# Side-chain edits in a minibinder against flagellar FliJ

Our target is the flagellar protein FliJ from Cellulosilyticum: MFKYKLEPILALKEKLEESKKRELGLAHQCHEKAKAEKEVLVKQREMAYKEAKIQSHEKVNIIQLRQLNYYSNYMEEAIHSKNEEIDLAAKKVEQRREELVEAVKERKILENLKELQLEDYKEEEKRKENNVVDEIVTYKYRANQKE

Our starting design is a minibinder of 94 residues: SMGELEAMIPMDQMAGYKIQMLRDAVAIVADLFEKEQMPEDFMIDAVSQFIEFAESIRITPLSQRLADQKEELLAELRELRRQIEERYRRKQGQ

Predicted structure:
């Protein structure tokens, strides 16, 4: 019966691969969430610019202009910060992807070696069966000669 | 003859493949050993199986390069096993 003595290490590497898949998924979700949050900020900025344009056609006071300026500066800073967050999240996704690729490579190395050892085991069992057959034939030949 | 040469080529190609796969697997086990991620007695058994598998690799008399590679692999395996055995003995003496 074939027993692969590295089966516990193969099982460990399979679990590592699944862990790296989950980490990649979480990194991807964080990246997509940051992009979605930026999209909301961009839409909010666009609405604020549209409102300021409408007010410029009406009576405009100094307090309203200061409030629009503060909000515009706040939005630009928030969008800039979100862009930095998106870039960091994208780098994390790539890092996790590389980690997954390495985990897959290691698992495949151990699986391929298992296949090679299994094939050698099968060939050796076939040789043993052939030797038993050859010994039976030789014995029967000698027994018939004595008769 | 050409028939004998053709039979020898697949054997040496398989031997080269087995040697490379064992080298890759040795690197994995060496990393686990260095990081202490597996019990030493298990790793000794695993490396001993690698040695038995490597010893069984058939190489034609015509390929000294593959024979040299096989002996280098066996030396690496035996050294790795020695290192794992040494750490195992130190832990048992505590």
């Amino acid at each position: 019966m074939f027993k692969y003595k590295l089966e516990p290490i193969l099982a460990l590497k399979e679990k590592l691969e699944e862990s790296k898949k989950r980490e990649l998924g979480l990194a991807h979700q964080c990246h997509e969430k940051a992009k979605a949050e930026k999209e909301v900020l961009v839409k909010q900025r666009e609405m604020a610019y549209k409102e300021a344009k409408i007010q410029s056609h009406e009576k405009v006071n100094i307090i309203q202009l200061r409030q629009l300026n503060y909000y515009s500066n706040y939005m630009e800073e928030a969008i800039h910060s979100k862009n930095e967050e998106i870039d960091l999240a994208a780098k994390k996704v790539e890092q996790r992807r590389e980690e997954l690729v390495e985990a897959v490579k290691e698992r495949k190395i151990l699986e391929n070696l298992k296949e090679l050892q299994l094939e050698d085991y099968k060939e050796e069992e076939k040789r043993k069966e052939n030797n038993v057959v050859d010994e039976i034939v030789t014995y029967k030949y000698r027994a018939n000669q004595k008769e | 003859s050409m028939g004998e040469l053709e039979a020898m080529i697949p054997m040496d190609q398989m031997a080269g493949y087995k040697i490379q796969m064992l080298r890759d697997a040795v690197a994995i086990v060496a990393d686990l050993f260095e990081k202490e991620q597996m019990p030493e007695d298990f790793m000794i058994d695993a490396v001993s199986q690698f040695i038995e598998f490597a010893e069984s690799i058939r190489i034609t008399p015509l390929s000294q390069r593959l024979a040299d590679q096989k002996e280098e692999l066996l030396a690496e395996l035996r050294e790795l096993r020695r290192q794992i055995e040494e750490r195992y003995r130190r832990k048992q003496g505590q």

The site on FliJ has two parts. Near the N-terminus, a loop carrying K5 and L6 leads into a helix with P8, I9 and L12. Much further along, a helical stretch presents the hydrophobic I109, L110, L113 and L116 among the polar E106, N112, Q117 and D120.

All structures and outcomes here are computed, with no experiment to confirm them. We compare each mutant with its parent, the best design so far.

## M21A

We begin in binder helix 1, where M21 rests against target I109, N112 and L116. With M21A, predicted binding is far tighter, and this mutant becomes the parent. Alanine hardly reaches those residues, so the contacts alone don't explain the gain. Perhaps methionine crowds the interface.

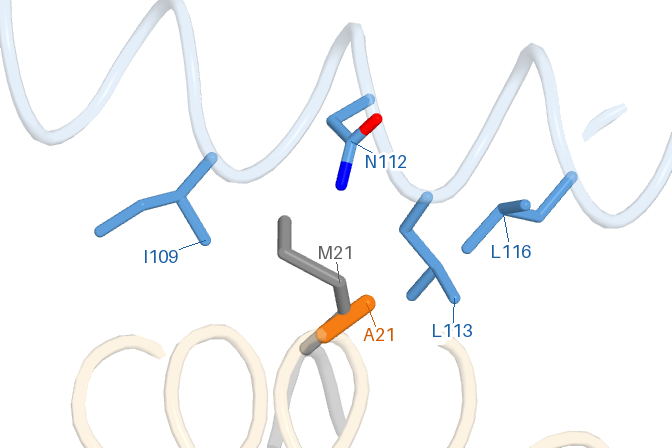
M21A beside target I109, N112, L113 and L116, with the old side chain gray, the new one orange and target residues blue. In every panel, a dashed line is a polar contact in that particular model; a bond that most other predictions lack is treated as absent in the text.

## F53V

In binder helix 2, F53 lies across target L113, L116, Q117 and D120. With F53V, modelled binding worsens sharply. Valine only grazes Q117. The cause could be lost packing, or valine's branching at the beta carbon, which suits helices poorly.

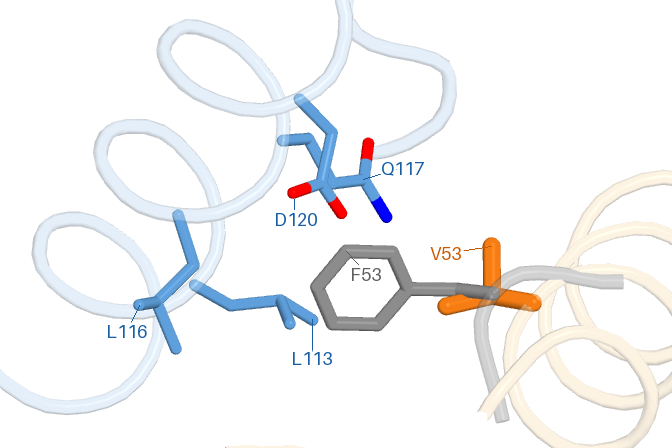
F53V with target L113, L116, Q117 and D120.

## F53N

Now the same ring, spanning target L113, L116, Q117 and D120, gives way to asparagine. The predicted interaction keeps about the same strength, and the parent stays. Asparagine also just brushes Q117, so lost packing alone cannot account for valine's result.

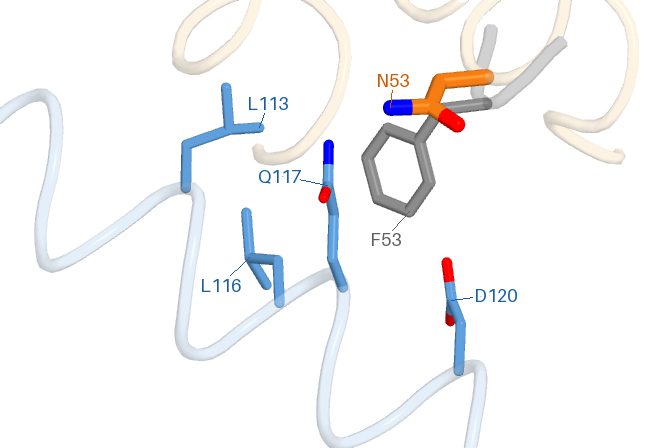
F53N with target L113, L116, Q117 and D120.

## F53I

F53I puts isoleucine in place of the ring on that same patch. This mutant is expected to bind worse. Isoleucine contacts target Q117, while binder D31 comes near the similarly negative target E106. Isoleucine and valine are beta-branched and asparagine is not, which suggests that branching is the difficulty.

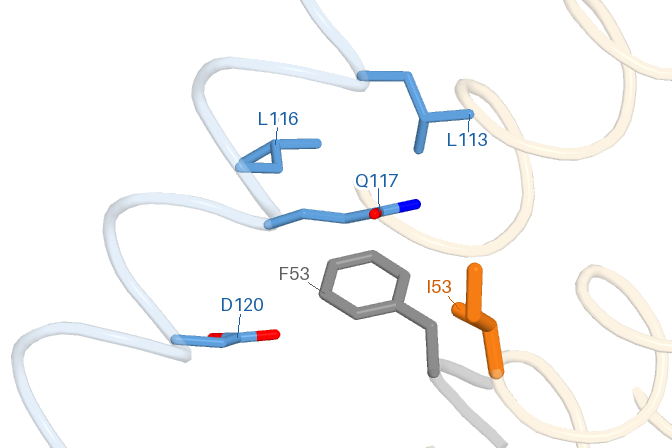
F53I with target L113, L116, Q117 and D120.

## K18M

Back in helix 1, binder K18 forms a salt bridge with target D120. Under K18M, computed binding is severely impaired. The mutant cannot be placed reliably on the target. Methionine offers similar length without the charge, so the charge pair probably matters.

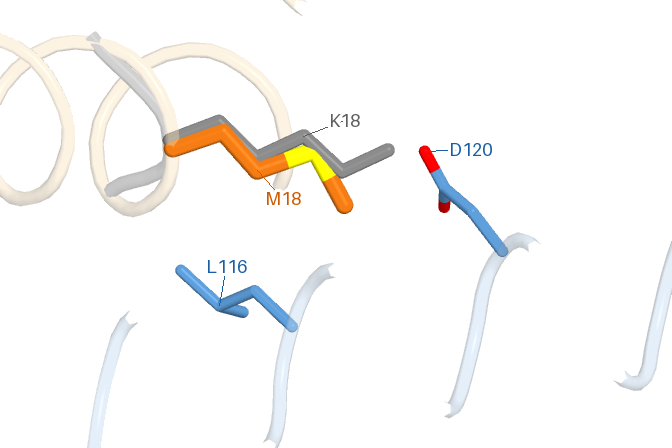
K18M laid onto the parent's pose, with target L116 and D120.

## A25S

Binder A25, in helix 1, sits at the edge of contact with target I109, L110 and L113. A25S is predicted to bind far more loosely. No dependable bound arrangement emerges. Plausibly, serine's hydroxyl has to shed water here and finds no partner among these hydrophobic side chains.

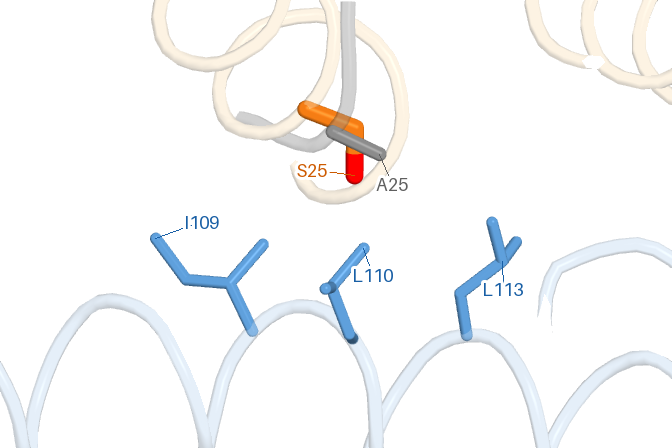
A25S with target I109, L110 and L113.

## Q49K

In the parent, Q49 of helix 2 leans on target K5. With Q49K, modelled binding holds, and the parent is unchanged. Lysine leans on K5 too, perhaps using its hydrocarbon stem while the positive tips stay apart.

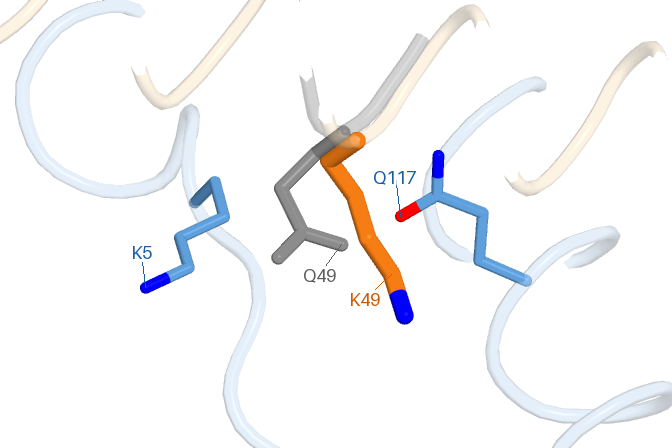
Q49K with target K5 and Q117.

## D45N

One turn away, binder D45 makes a salt bridge with target K5. With D45N, the computed interaction roughly matches the parent's, and the edit is not kept. Asparagine makes no lasting target contact, so this bridge seems to contribute little.

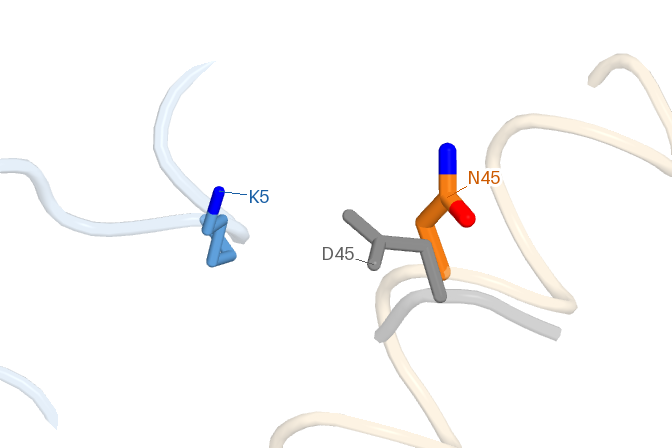
D45N with target K5.

## I28T

Binder I28, in helix 1, nestles against target E106, I109 and L110. The I28T mutant is predicted to bind much worse. Its position on the target becomes uncertain. Threonine is smaller and polar, and probably covers this largely hydrophobic patch poorly.

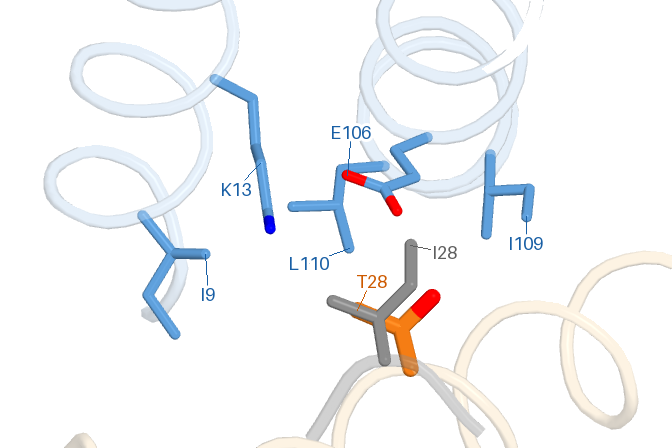
I28T with target I9, K13, E106, I109 and L110.

## V29R

Next door, binder V29 lightly brushes target I9. Under V29R, predicted binding is greatly impaired. There is no trustworthy pose to inspect, but a long, charged arginine may be hard to accommodate beside that hydrophobic residue.

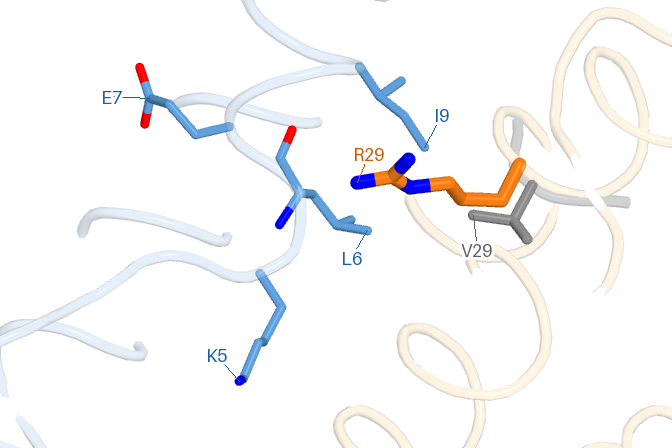
V29R laid onto the parent's pose, with target K5, L6, E7 and I9.

## F50K

From helix 2, binder F50 touches target L6 and L113, linking both parts of the site. We expect far looser binding from the F50K model. It yields no convincing placement, likely because burying a charge between leucines is costly.

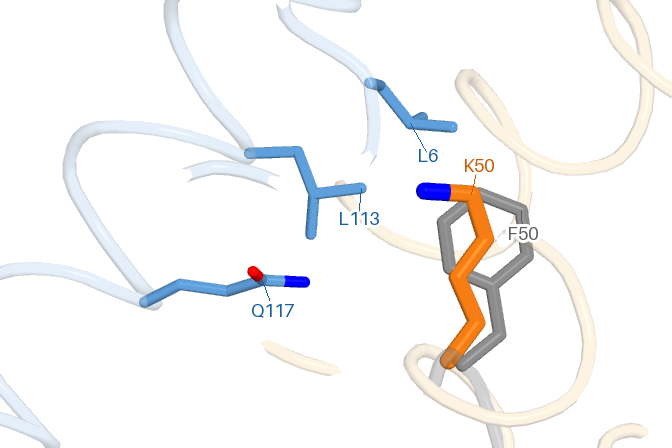
F50K laid onto the parent's pose, with target L6, L113 and Q117.

## F42I

Earlier in helix 2, binder F42 covers target P8 and I9. With F42I, predicted binding improves, and the edit joins M21A in the parent. Isoleucine keeps the P8 contact, while binder M38 gains packing against target L12, and binder Q49 against target Q117. The smaller side chain may let the wider interface settle.

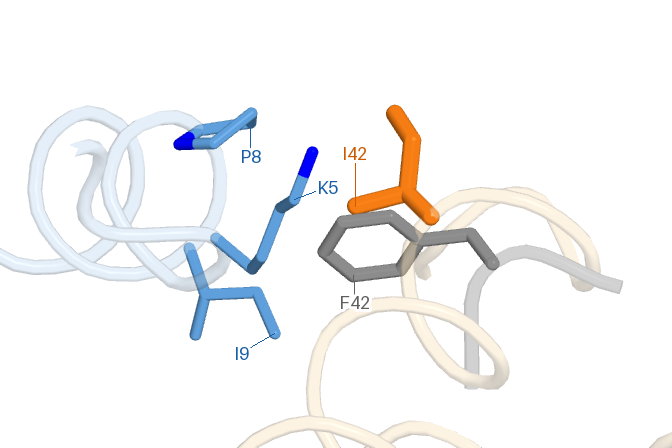
F42I with target K5, P8 and I9.

## F53V alongside I42

In this parent, binder F53 still spans target L113, L116, Q117 and D120. With F53V, the modelled interaction loses a great deal of strength. Valine contacts Q117, binder Q49 loses a hydrogen bond to the backbone of target K3, and binder R58 moves away from target R127. Beta branching is again a plausible cause.

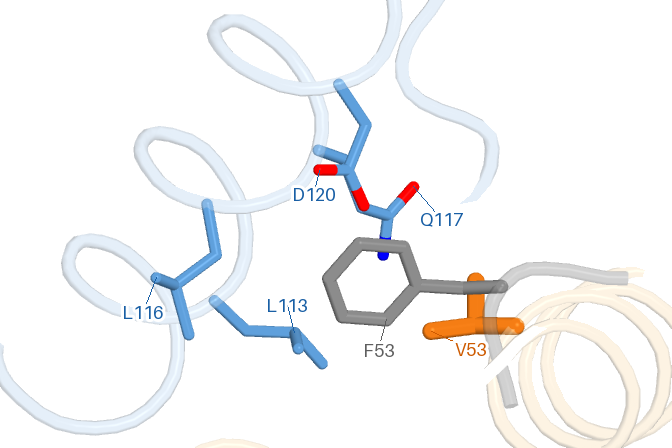
F53V with target L113, L116, Q117 and D120.

## Y17K

Binder Y17, in helix 1, hydrogen-bonds to target N112 and lies against L116. The Y17K mutant is predicted to bind about as well, and tyrosine stays. Lysine scarcely reaches L116, which suggests that the ring's contacts are dispensable.

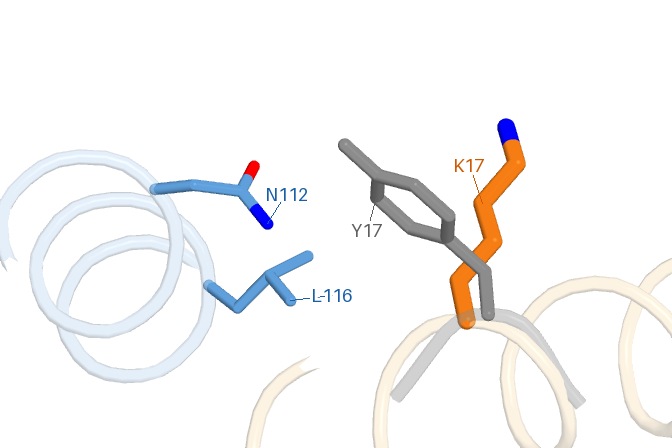
Y17K with target N112 and L116.

## R58L

R58, in a binder loop, sits near another positive charge, target R127. Under R58L, computed binding is preserved, and the parent stands. Leucine finds no stable target contact. The repulsion it removes is probably weak, perhaps screened by water.

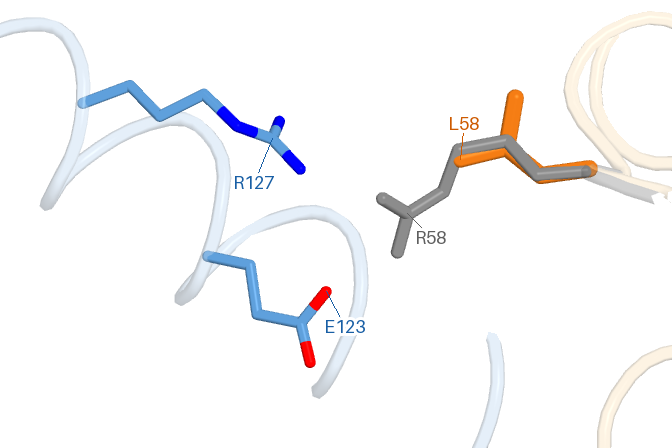
R58L with target E123 and R127.

## A46F

Binder A46, in helix 2, sits against target L6. A46F is predicted to bind more loosely than the parent. The ring reaches target L6 and I9, and binder Y17 gains packing with target N112. However, binder I42 leaves target P8, and binder Q49 loses its hydrogen bonds to the backbone of target K3 and K5. The bulk seems to wedge its neighbours away.

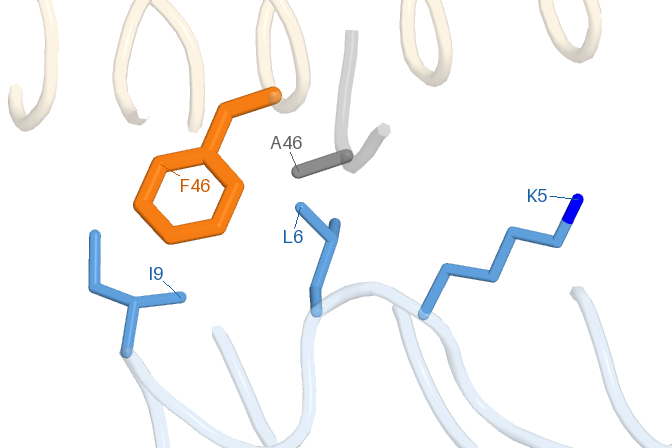
A46F with target K5, L6 and I9.

## F50M

We return to binder F50, between target L6 and L113. With F50M, modelled binding improves, and this mutant becomes the parent. Methionine retains only the L6 contact, while binder Q49 now rests against target Y4. A flexible side chain that stays hydrophobic, unlike lysine, may ease the fit against the target's loop.

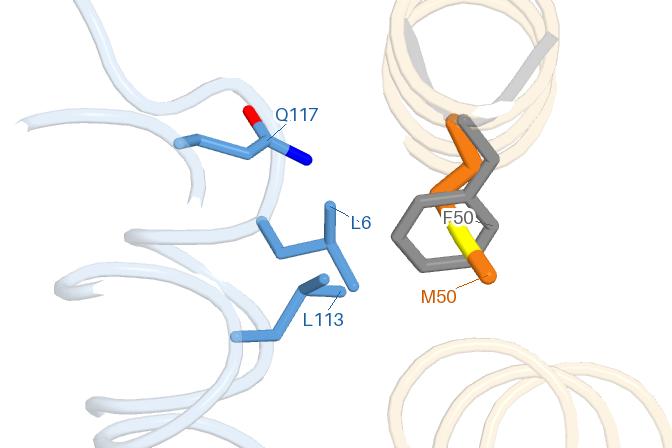
F50M with target L6, L113 and Q117.

## A46D

Binder A46 still touches target L6 in this parent. With A46D, the predicted interaction weakens greatly. Aspartate meets target L6 and I9, while packing is lost between binder D45 and target K5, and between binder Q49 and target Y4. As with phenylalanine, size is a likely problem, here compounded by charge against a hydrophobic surface.

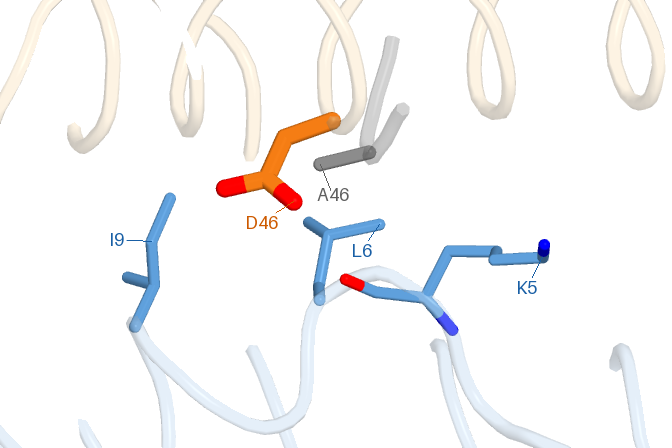
A46D with target K5, L6 and I9.

## M21A, F42I and M50 together

The best design overall carries M21A, F42I and F50M, and is predicted to bind far better than the start, with a confidently modelled interface.

Here is its sequence: SMGELEAMIPMDQMAGYKIQALRDAVAIVADLFEKEQMPEDIMIDAVSQMIEFAESIRITPLSQRLADQKEELLAELRELRRQIEERYRRKQGQ

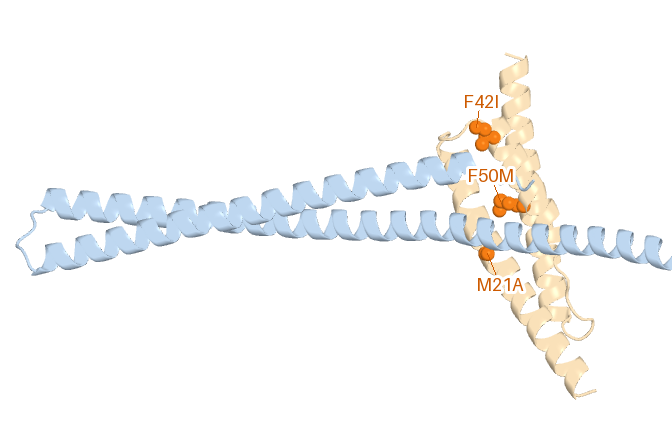
The whole final complex, with the target pale blue, the binder pale orange and the side chains from M21A, F42I and F50M as orange spheres.

So what does this target want? Along binder helix 1, the predictions favor a positive K18 opposite target D120, a hydrophobic I28 against target I109 and L110, and small alanines at 21 and 25.

Along helix 2, they favor isoleucine at 42 against target P8, with alanine at 46 and methionine at 50 against target L6. Binder Q49 hydrogen-bonds to the target's loop backbone, though lysine is tolerated there in an earlier parent. Binder F53 covers target L113 and L116, yet asparagine does about as well where tried. Binder positions 17, 45 and 58 each tolerate the one edit made there.

The predictions argue against beta branching at binder position 53, bulk at 46, added polarity at 25 or 28, and charge at 29, 46 or 50. On this surface, how a side chain fits appears to matter more than how much it touches.